# Designing a minibinder against FliJ

A lone histidine sits among the leucines, alanines and glutamines of a long, helical binding site on the flagellar protein FliJ from Cohaesibacter celericrescens. That protein is our target, and the binder is a 94-residue miniprotein with three helices.

Target sequence: MSDRLKKTRLLLRAQEHLQKNAQRAVTQMKTQLDQLRQKEKTLLLLMSEGDPMLVNSLMHSHTKQIKRVSQDRKKIDAALQEMKEQTRKHGVSMEIVKRLISVQEEAQAKMQEKKDQLELIDQSVQKNQSF

Starting binder: KKKKKKKIKKKIKKNKKKVKKLLKLLKGVDPNIKKKIKILILMIPQMQILRLLPILLLIEDDDDDDSDDSDDDSDEIFKSILEELEELQKKLKG

Here is the predicted structure of the unmutated complex.
Amino acid sequence: MSDRLKKTRLLLRAQEHLQKNAQRAVTQMKTQLDQLRQKEKTLLLLMSEGDPMLVNSLMHSHTKQIKRVSQDRKKIDAALQEMKEQTRKHGVSMEIVKRLISVQEEAQAKMQEKKDQLELIDQSVQKNQSF
Amino acid sequence: KKKKKKKIKKKIKKNKKKVKKLLKLLKGVDPNIKKKIKILILMIPQMQILRLLPILLLIEDDDDDDSDDSDDDSDEIFKSILEELEELQKKLKG
Repeated sequence: MSDRLKKTRLLLRAQEHLQKNAQRAVTQMKTQLDQLRQKEKTLLLLMSEGDPMLVNSLMHSHTKQIKRVSQDRKKIDAALQEMKEQTRKHGVSMEIVKRLISVQEEAQAKMQEKKDQLELIDQSVQKNQSF
Repeated sequence: KKKKKKKIKKKIKKNKKKVKKLLKLLKGVDPNIKKKIKILILMIPQMQILRLLPILLLIEDDDDDDSDDSDDDSDEIFKSILEELEELQKKLKG
């Protein structure tokens, strides 16, 4: 039981560390998505509101960049959604492990109380026999 | 009990396939963005392993004991935890 409780507590610590890193990962993916959205907006503005002579000469390059940015945005958004789902599932698992630890700690405390009571009785018997 | 261990191993294989698909999806993404996102996606298998590891530890401690009388409460608690995890996974998926 003590070894199982130690392993479960270590597992929870690992889960908590990974949950914090997963939340940071979601934030980082959102930042990358926002940067790609801004880049897409900037390229669209350059094509619609820029100097017609310059826009015409750069049209192929800007169209290629917009296509690549849009593809990258879709790919990263798919990864973000999966990371969000895994982070949510991980949080639920952490709550279950916390309940397991609480149950194991209660069982260990009851066993320790019984052990202490038996030890006090044994000490009392030994003192009476000495006399 | 062997059936529940096989179910867990199948879930791990399914998740590994999802991660592999996500890593393939990042092929062709800008290398700087790809490098950052790849490291983050590789956390998903670790999260799944840590999510399923408590179940595997409980199975390994109590499996193959066919004594019905002495360990019935332990088996029922373990079975209840596995059912709860499966039900929560269904709710999270929906």

The binder's second helix runs along the site and meets the histidine, target H90, through M47 and L50, with the other helices adding contacts of their own. Each candidate below makes one or two substitutions in the template, meaning the best design so far, and is compared with it. All structures and outcomes here are a computer model's predictions, and none has been measured in a lab.

1. L53F puts an aromatic ring in place of a leucine in the binder's second helix that rests against target L11. Predicted affinity is about the same, and the template stays. The phenylalanine still meets target L11, and binder F78 now reaches it too. Either hydrophobic side chain seems to cover this spot adequately.

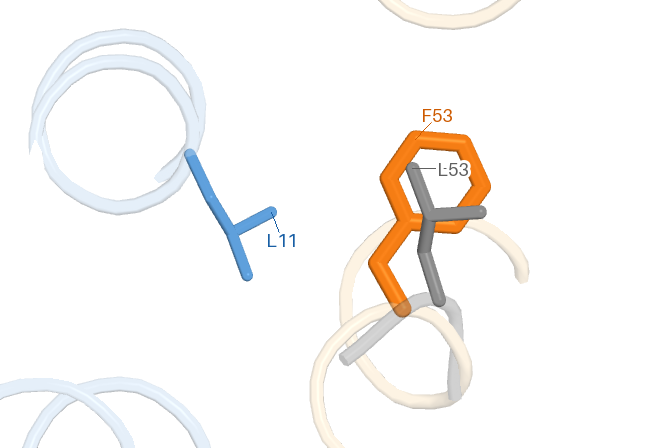
Binder L53F beside target L11, with the old side chain in gray, the new one in orange and the target's residues in blue. In every panel, a dashed line is a polar contact in that particular model; the text counts only contacts that most of the models share.

2. I44T changes a second-helix isoleucine that lies against target M83 and Q86. The result is a predicted loss, so isoleucine is kept. The candidate cannot be placed reliably on the target, which leaves its contacts unknown. Threonine is branched like isoleucine but smaller and more polar, probably a poor match for a methionine neighbor.

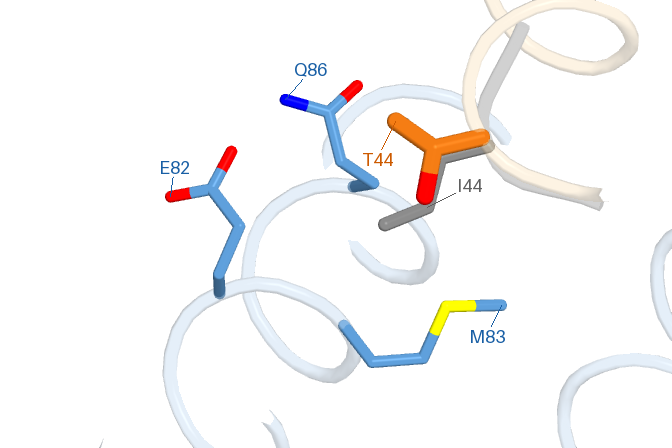
Binder I44T with target E82, M83 and Q86.

3. D61E lengthens the acidic residue at the end of the second helix, where aspartate forms a salt bridge with target R4. Predicted binding holds level, and the substitution is not adopted. Glutamate touches R4 without the bridge, while binder D75 gains one to target K7 and binder M47 loses touch with target H90. These and other shifts may roughly cancel.

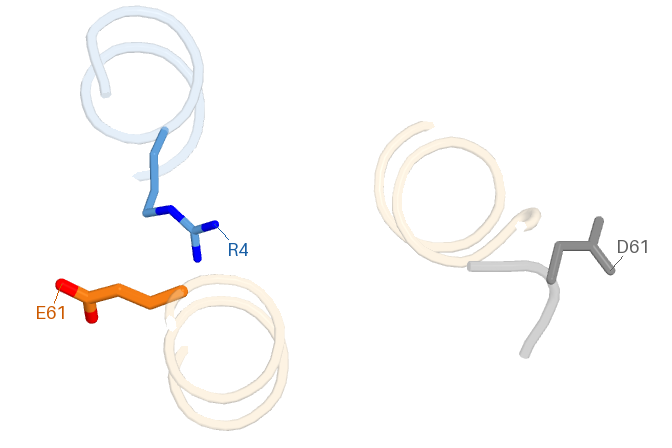
Binder D61E near target R4, with the old binder laid onto the new pose.

4. M47Q and P54W arrive together. The binder's methionine nestles among target L18, A22, Q86 and H90, and its proline touches target L11. This candidate is a poorer predicted binder, with no dependable structure for the complex, and is set aside. A polar amide may suit the methionine's surroundings badly, or tryptophan may be too bulky; the pair cannot tell us which.

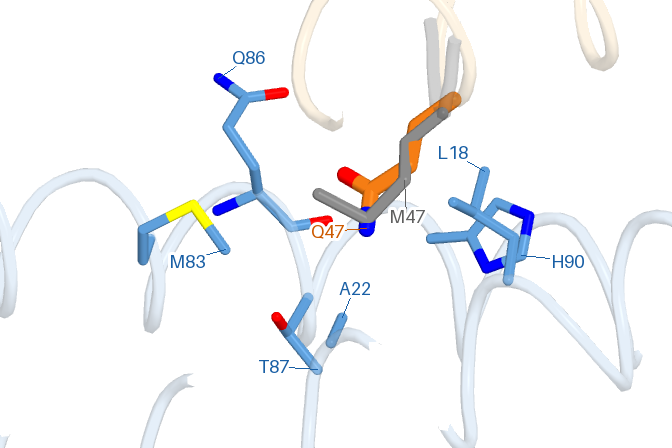
Binder M47Q among target L18, A22, M83, Q86, T87 and H90.

5. K18Y replaces a first-helix lysine lying against target E82, and L58V shortens a second-helix leucine that only grazes target R4. Predicted affinity is lower, and neither is kept. The binding arrangement becomes uncertain. Removing a positive charge beside a glutamate could matter, as could valine's weaker preference for helices.

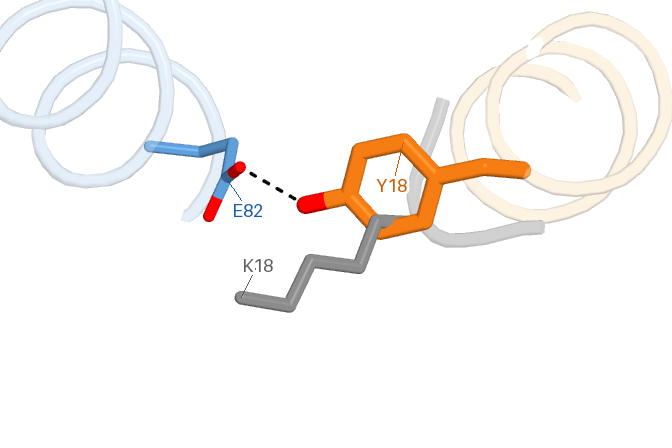
Binder K18Y next to target E82.

6. V29K alters a binder loop residue that contacts target D72 and K75, while M47G removes the side chain touching target L18, A22, Q86 and H90. A large predicted loss follows, and the template stands. No trustworthy pose emerges. Glycine would plausibly leave a cavity and loosen the helix, although the new lysine may share responsibility.

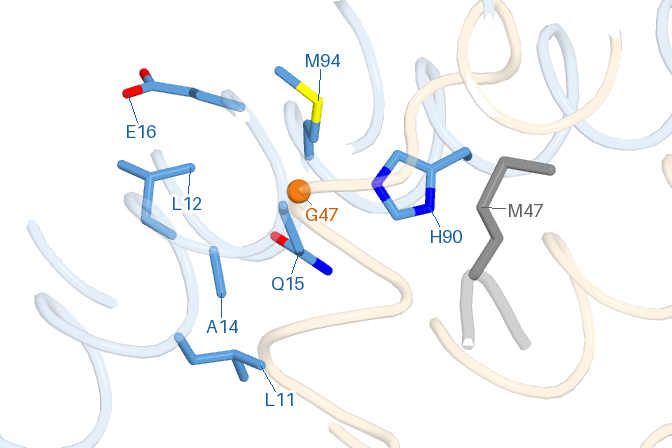
Binder M47G, with the candidate laid onto the earlier design's pose and target residues including L11, Q15 and H90 drawn.

7. I37W brings the largest side chain to a second-helix position where isoleucine leans on target M29. Predicted affinity hardly moves, so the template is unchanged. Tryptophan keeps that contact, spreads onto target I76, A79 and L80, and hydrogen bonds to target Q32. Elsewhere, a backbone hydrogen bond between binder D30 and target D72 disappears. There is evidently room for the ring, but a wider footprint need not bring a predicted gain.

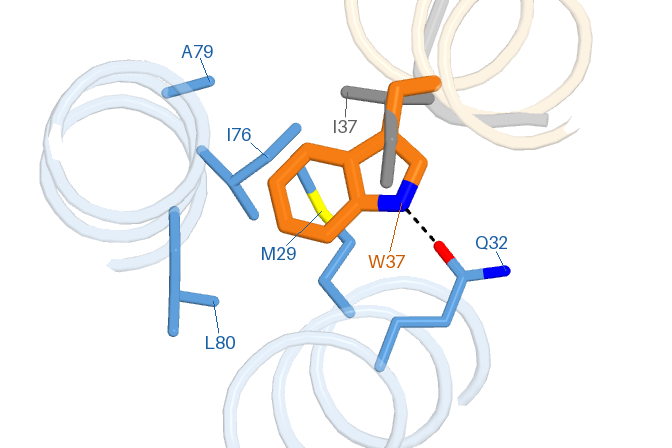
Binder I37W with target M29, Q32, I76, A79 and L80.

8. L22I reshapes a first-helix leucine that sits against target E82, and L58V trims the leucine at the fringe of target R4. The pair gives lower predicted affinity and is dropped. Its placement is too doubtful to read contacts from. Both new residues branch close to the backbone, which helices accommodate less readily than leucine, so either could be the cause.

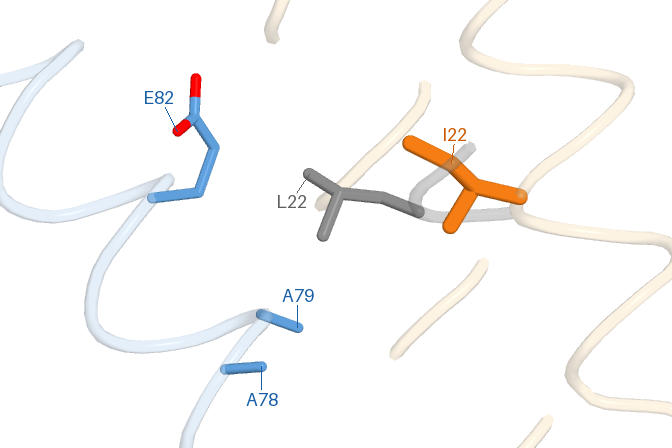
Binder L22I near target A78, A79 and E82.

9. I44Q makes the binder's contact with target M83 and Q86 polar, while Q46L turns a glutamine that brushes target L18 hydrophobic. The outcome is a predicted loss, and neither substitution carries forward. The complex has no well-defined pose. As with threonine in candidate 2, position 44 may be missing its hydrophobic bulk, though the effect of Q46L cannot be separated out.

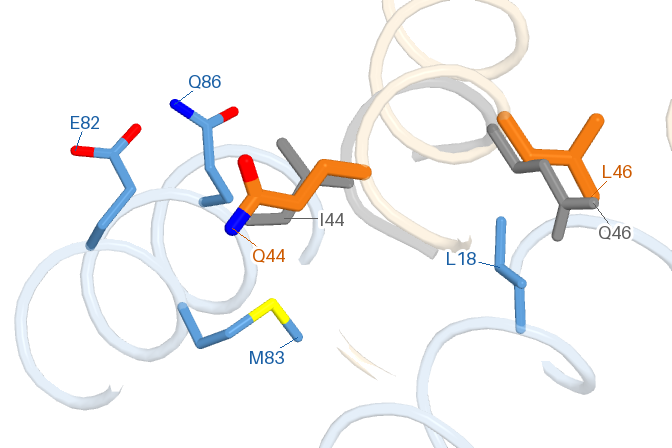
Binder I44Q and Q46L with target L18, E82, M83 and Q86.

10. M47R puts a charge where methionine meets target L18, A22, Q86 and H90, and L53V shrinks a leucine touching target L11. Predicted affinity is much lower, leaving the template in place. The binder finds no convincing position. Arginine would be costly to bury in the methionine's place, but this candidate alone cannot rule out a part for the valine.

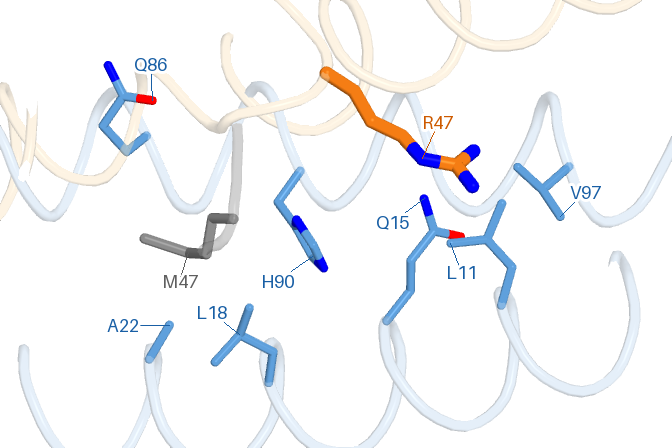
Binder M47R, with the candidate laid onto the earlier design's pose and target residues including L18, A22, Q86 and H90 drawn.

11. L25A cuts back a first-helix leucine that rests on target K75. This is an equally good predicted binder, or nearly so, and the template keeps its leucine. A backbone hydrogen bond to K75 takes the place of the packing, and binder I37 picks up target I76. The leucine's bulk appears dispensable here.

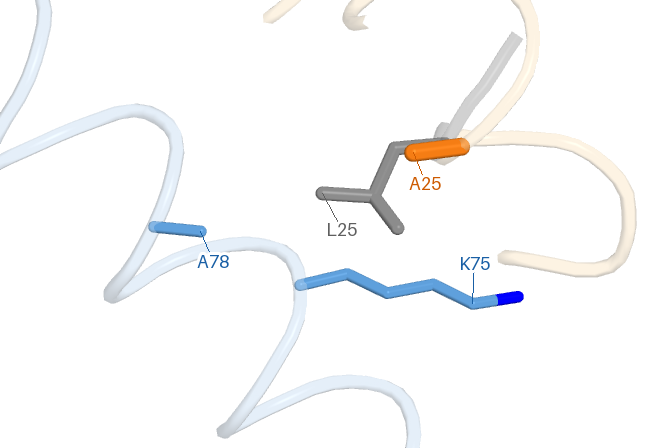
Binder L25A beside target K75 and A78.

12. M47R now comes alone, replacing the methionine held among target L18, A22, Q86 and H90. The predicted loss is large, and methionine stays. Although the pose is again unreliable, this single substitution is enough for a drop like that of candidate 10. The likely explanation is a pocket that prefers a flexible, nonpolar chain, which also fits the candidates carrying glutamine and glycine here.

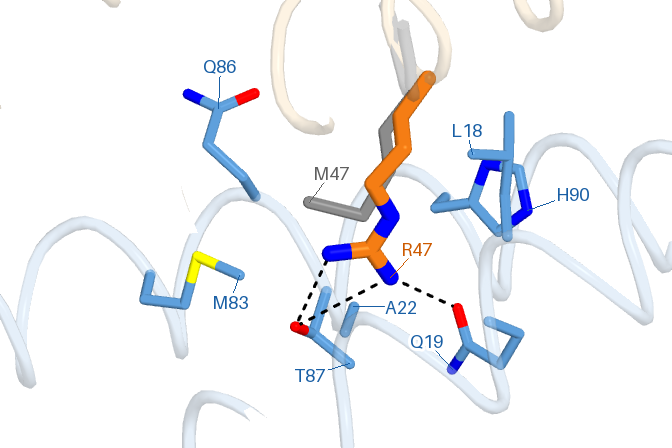
Binder M47R amid target residues including L18, A22, M83, Q86 and H90.

13. I44E places an acid where isoleucine contacts target M83 and Q86, and K91N changes a third-helix lysine with no consistent partner on the target. The candidate is a poorer predicted binder and is discarded. Its contacts cannot be assigned with confidence. Glutamate would sit near both the greasy M83 and the acidic E82 of the target, making it the likelier culprit, but K91N is not tested alone.

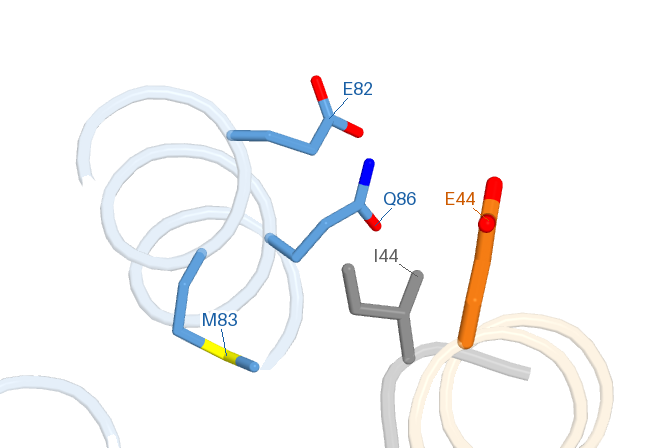
Binder I44E with target E82, M83 and Q86.

14. P54A swaps the second-helix proline that touches target L11 for alanine. It brings a large predicted gain, and this candidate becomes the template. Alanine only skims target L11, Q15, S93 and V97, so its own contacts explain little. Among other shifts, binder L57 now meets target T8, and binder M43 trades target A22 for A25. The benefit probably comes through the backbone: proline lacks the amide hydrogen that helical hydrogen bonding needs, whereas alanine strongly favors helices. Tryptophan also removes this proline in candidate 4, but its bulk or the accompanying M47Q may mask any benefit there.

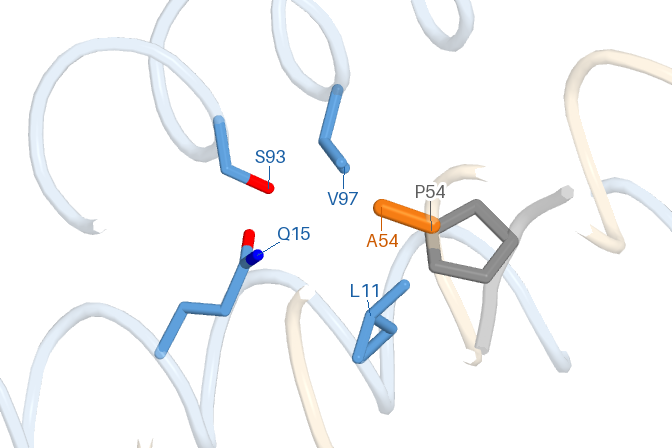
Binder P54A with target L11, Q15, S93 and V97.

15. K36R, made on the template carrying A54, exchanges one positive residue for another where the binder's lysine lightly touches target Q32. Predicted affinity is lower, so lysine is retained. Arginine forms a hydrogen bond to Q32, while binder I37 gains target I76 and binder L58 gains target L100. These added contacts do not account for the loss.

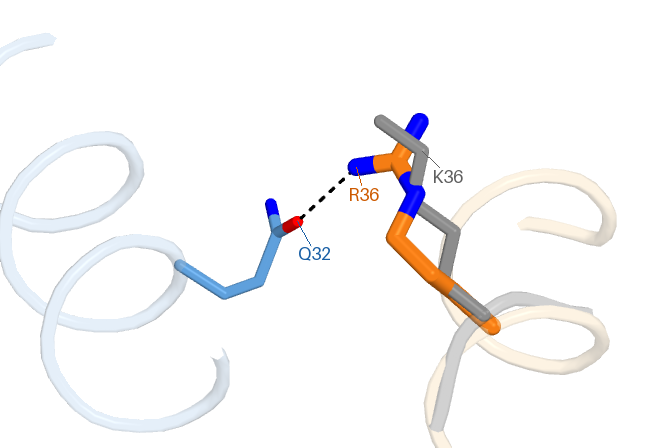
Binder K36R next to target Q32.

16. I37L and D61E are also made on the A54 template. There the binder's isoleucine lies on target M29, and its aspartate forms a salt bridge with target R4 and touches target L100. Predicted affinity is higher, and both substitutions join the template. The new residues preserve those contacts, and E61 adds a hydrogen bond to target Q104. Binder L40 leaves target Q28 and gains target V26, A79 and M83. Leucine may let the helix settle more snugly, and glutamate's reach may help, but neither can take sole credit. D61E alone is neutral in candidate 3, where the proline is still present.

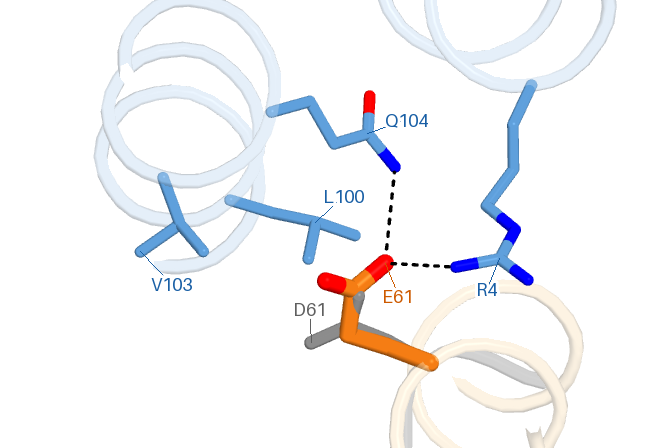
Binder D61E with target R4, L100, V103 and Q104.

Candidate 16 is the best design overall. It carries I37L, P54A and D61E, has a confidently modelled interface, and is a far better predicted binder than the starting design.

Final binder: KKKKKKKIKKKIKKNKKKVKKLLKLLKGVDPNIKKKLKILILMIPQMQILRLLAILLLIEEDDDDDSDDSDDDSDEIFKSILEELEELQKKLKG

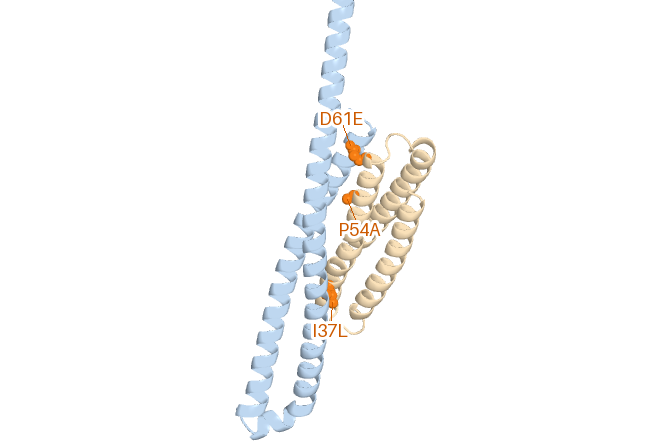
The whole final complex, with the target in pale blue, the binder in pale orange and the side chains that differ from the start as orange spheres.

For this site on FliJ, the predictions favor a long, uninterrupted helix with a hydrophobic face. At its center, binder M47 fits among target L18, M83, Q86, T87 and H90, and binder I44 lies against target E82, M83 and Q86. Both appear to need substantial nonpolar side chains, since every candidate altering either shows a predicted loss. Binder L40, M43 and L50 extend that face, and R51 hydrogen bonds to target Q86, though none of these is tested by substitution. At binder position 54, small, helix-friendly alanine is strongly preferred to proline.

Farther out, the predictions are more permissive. Binder position 37 accepts isoleucine, leucine or tryptophan against target M29, position 53 takes leucine or phenylalanine against target L11, and position 25 tolerates alanine. Acidic residues complement the basic end of the site, where binder E61 and D64 pair with target R4 and binder D75 with target K7.

The predictions argue against proline in the main binding helix, charge at binder position 47 and polar residues at position 44. They also advise caution with conservative-looking changes such as K36R, and with treating an extra contact or hydrogen bond as proof of a better design.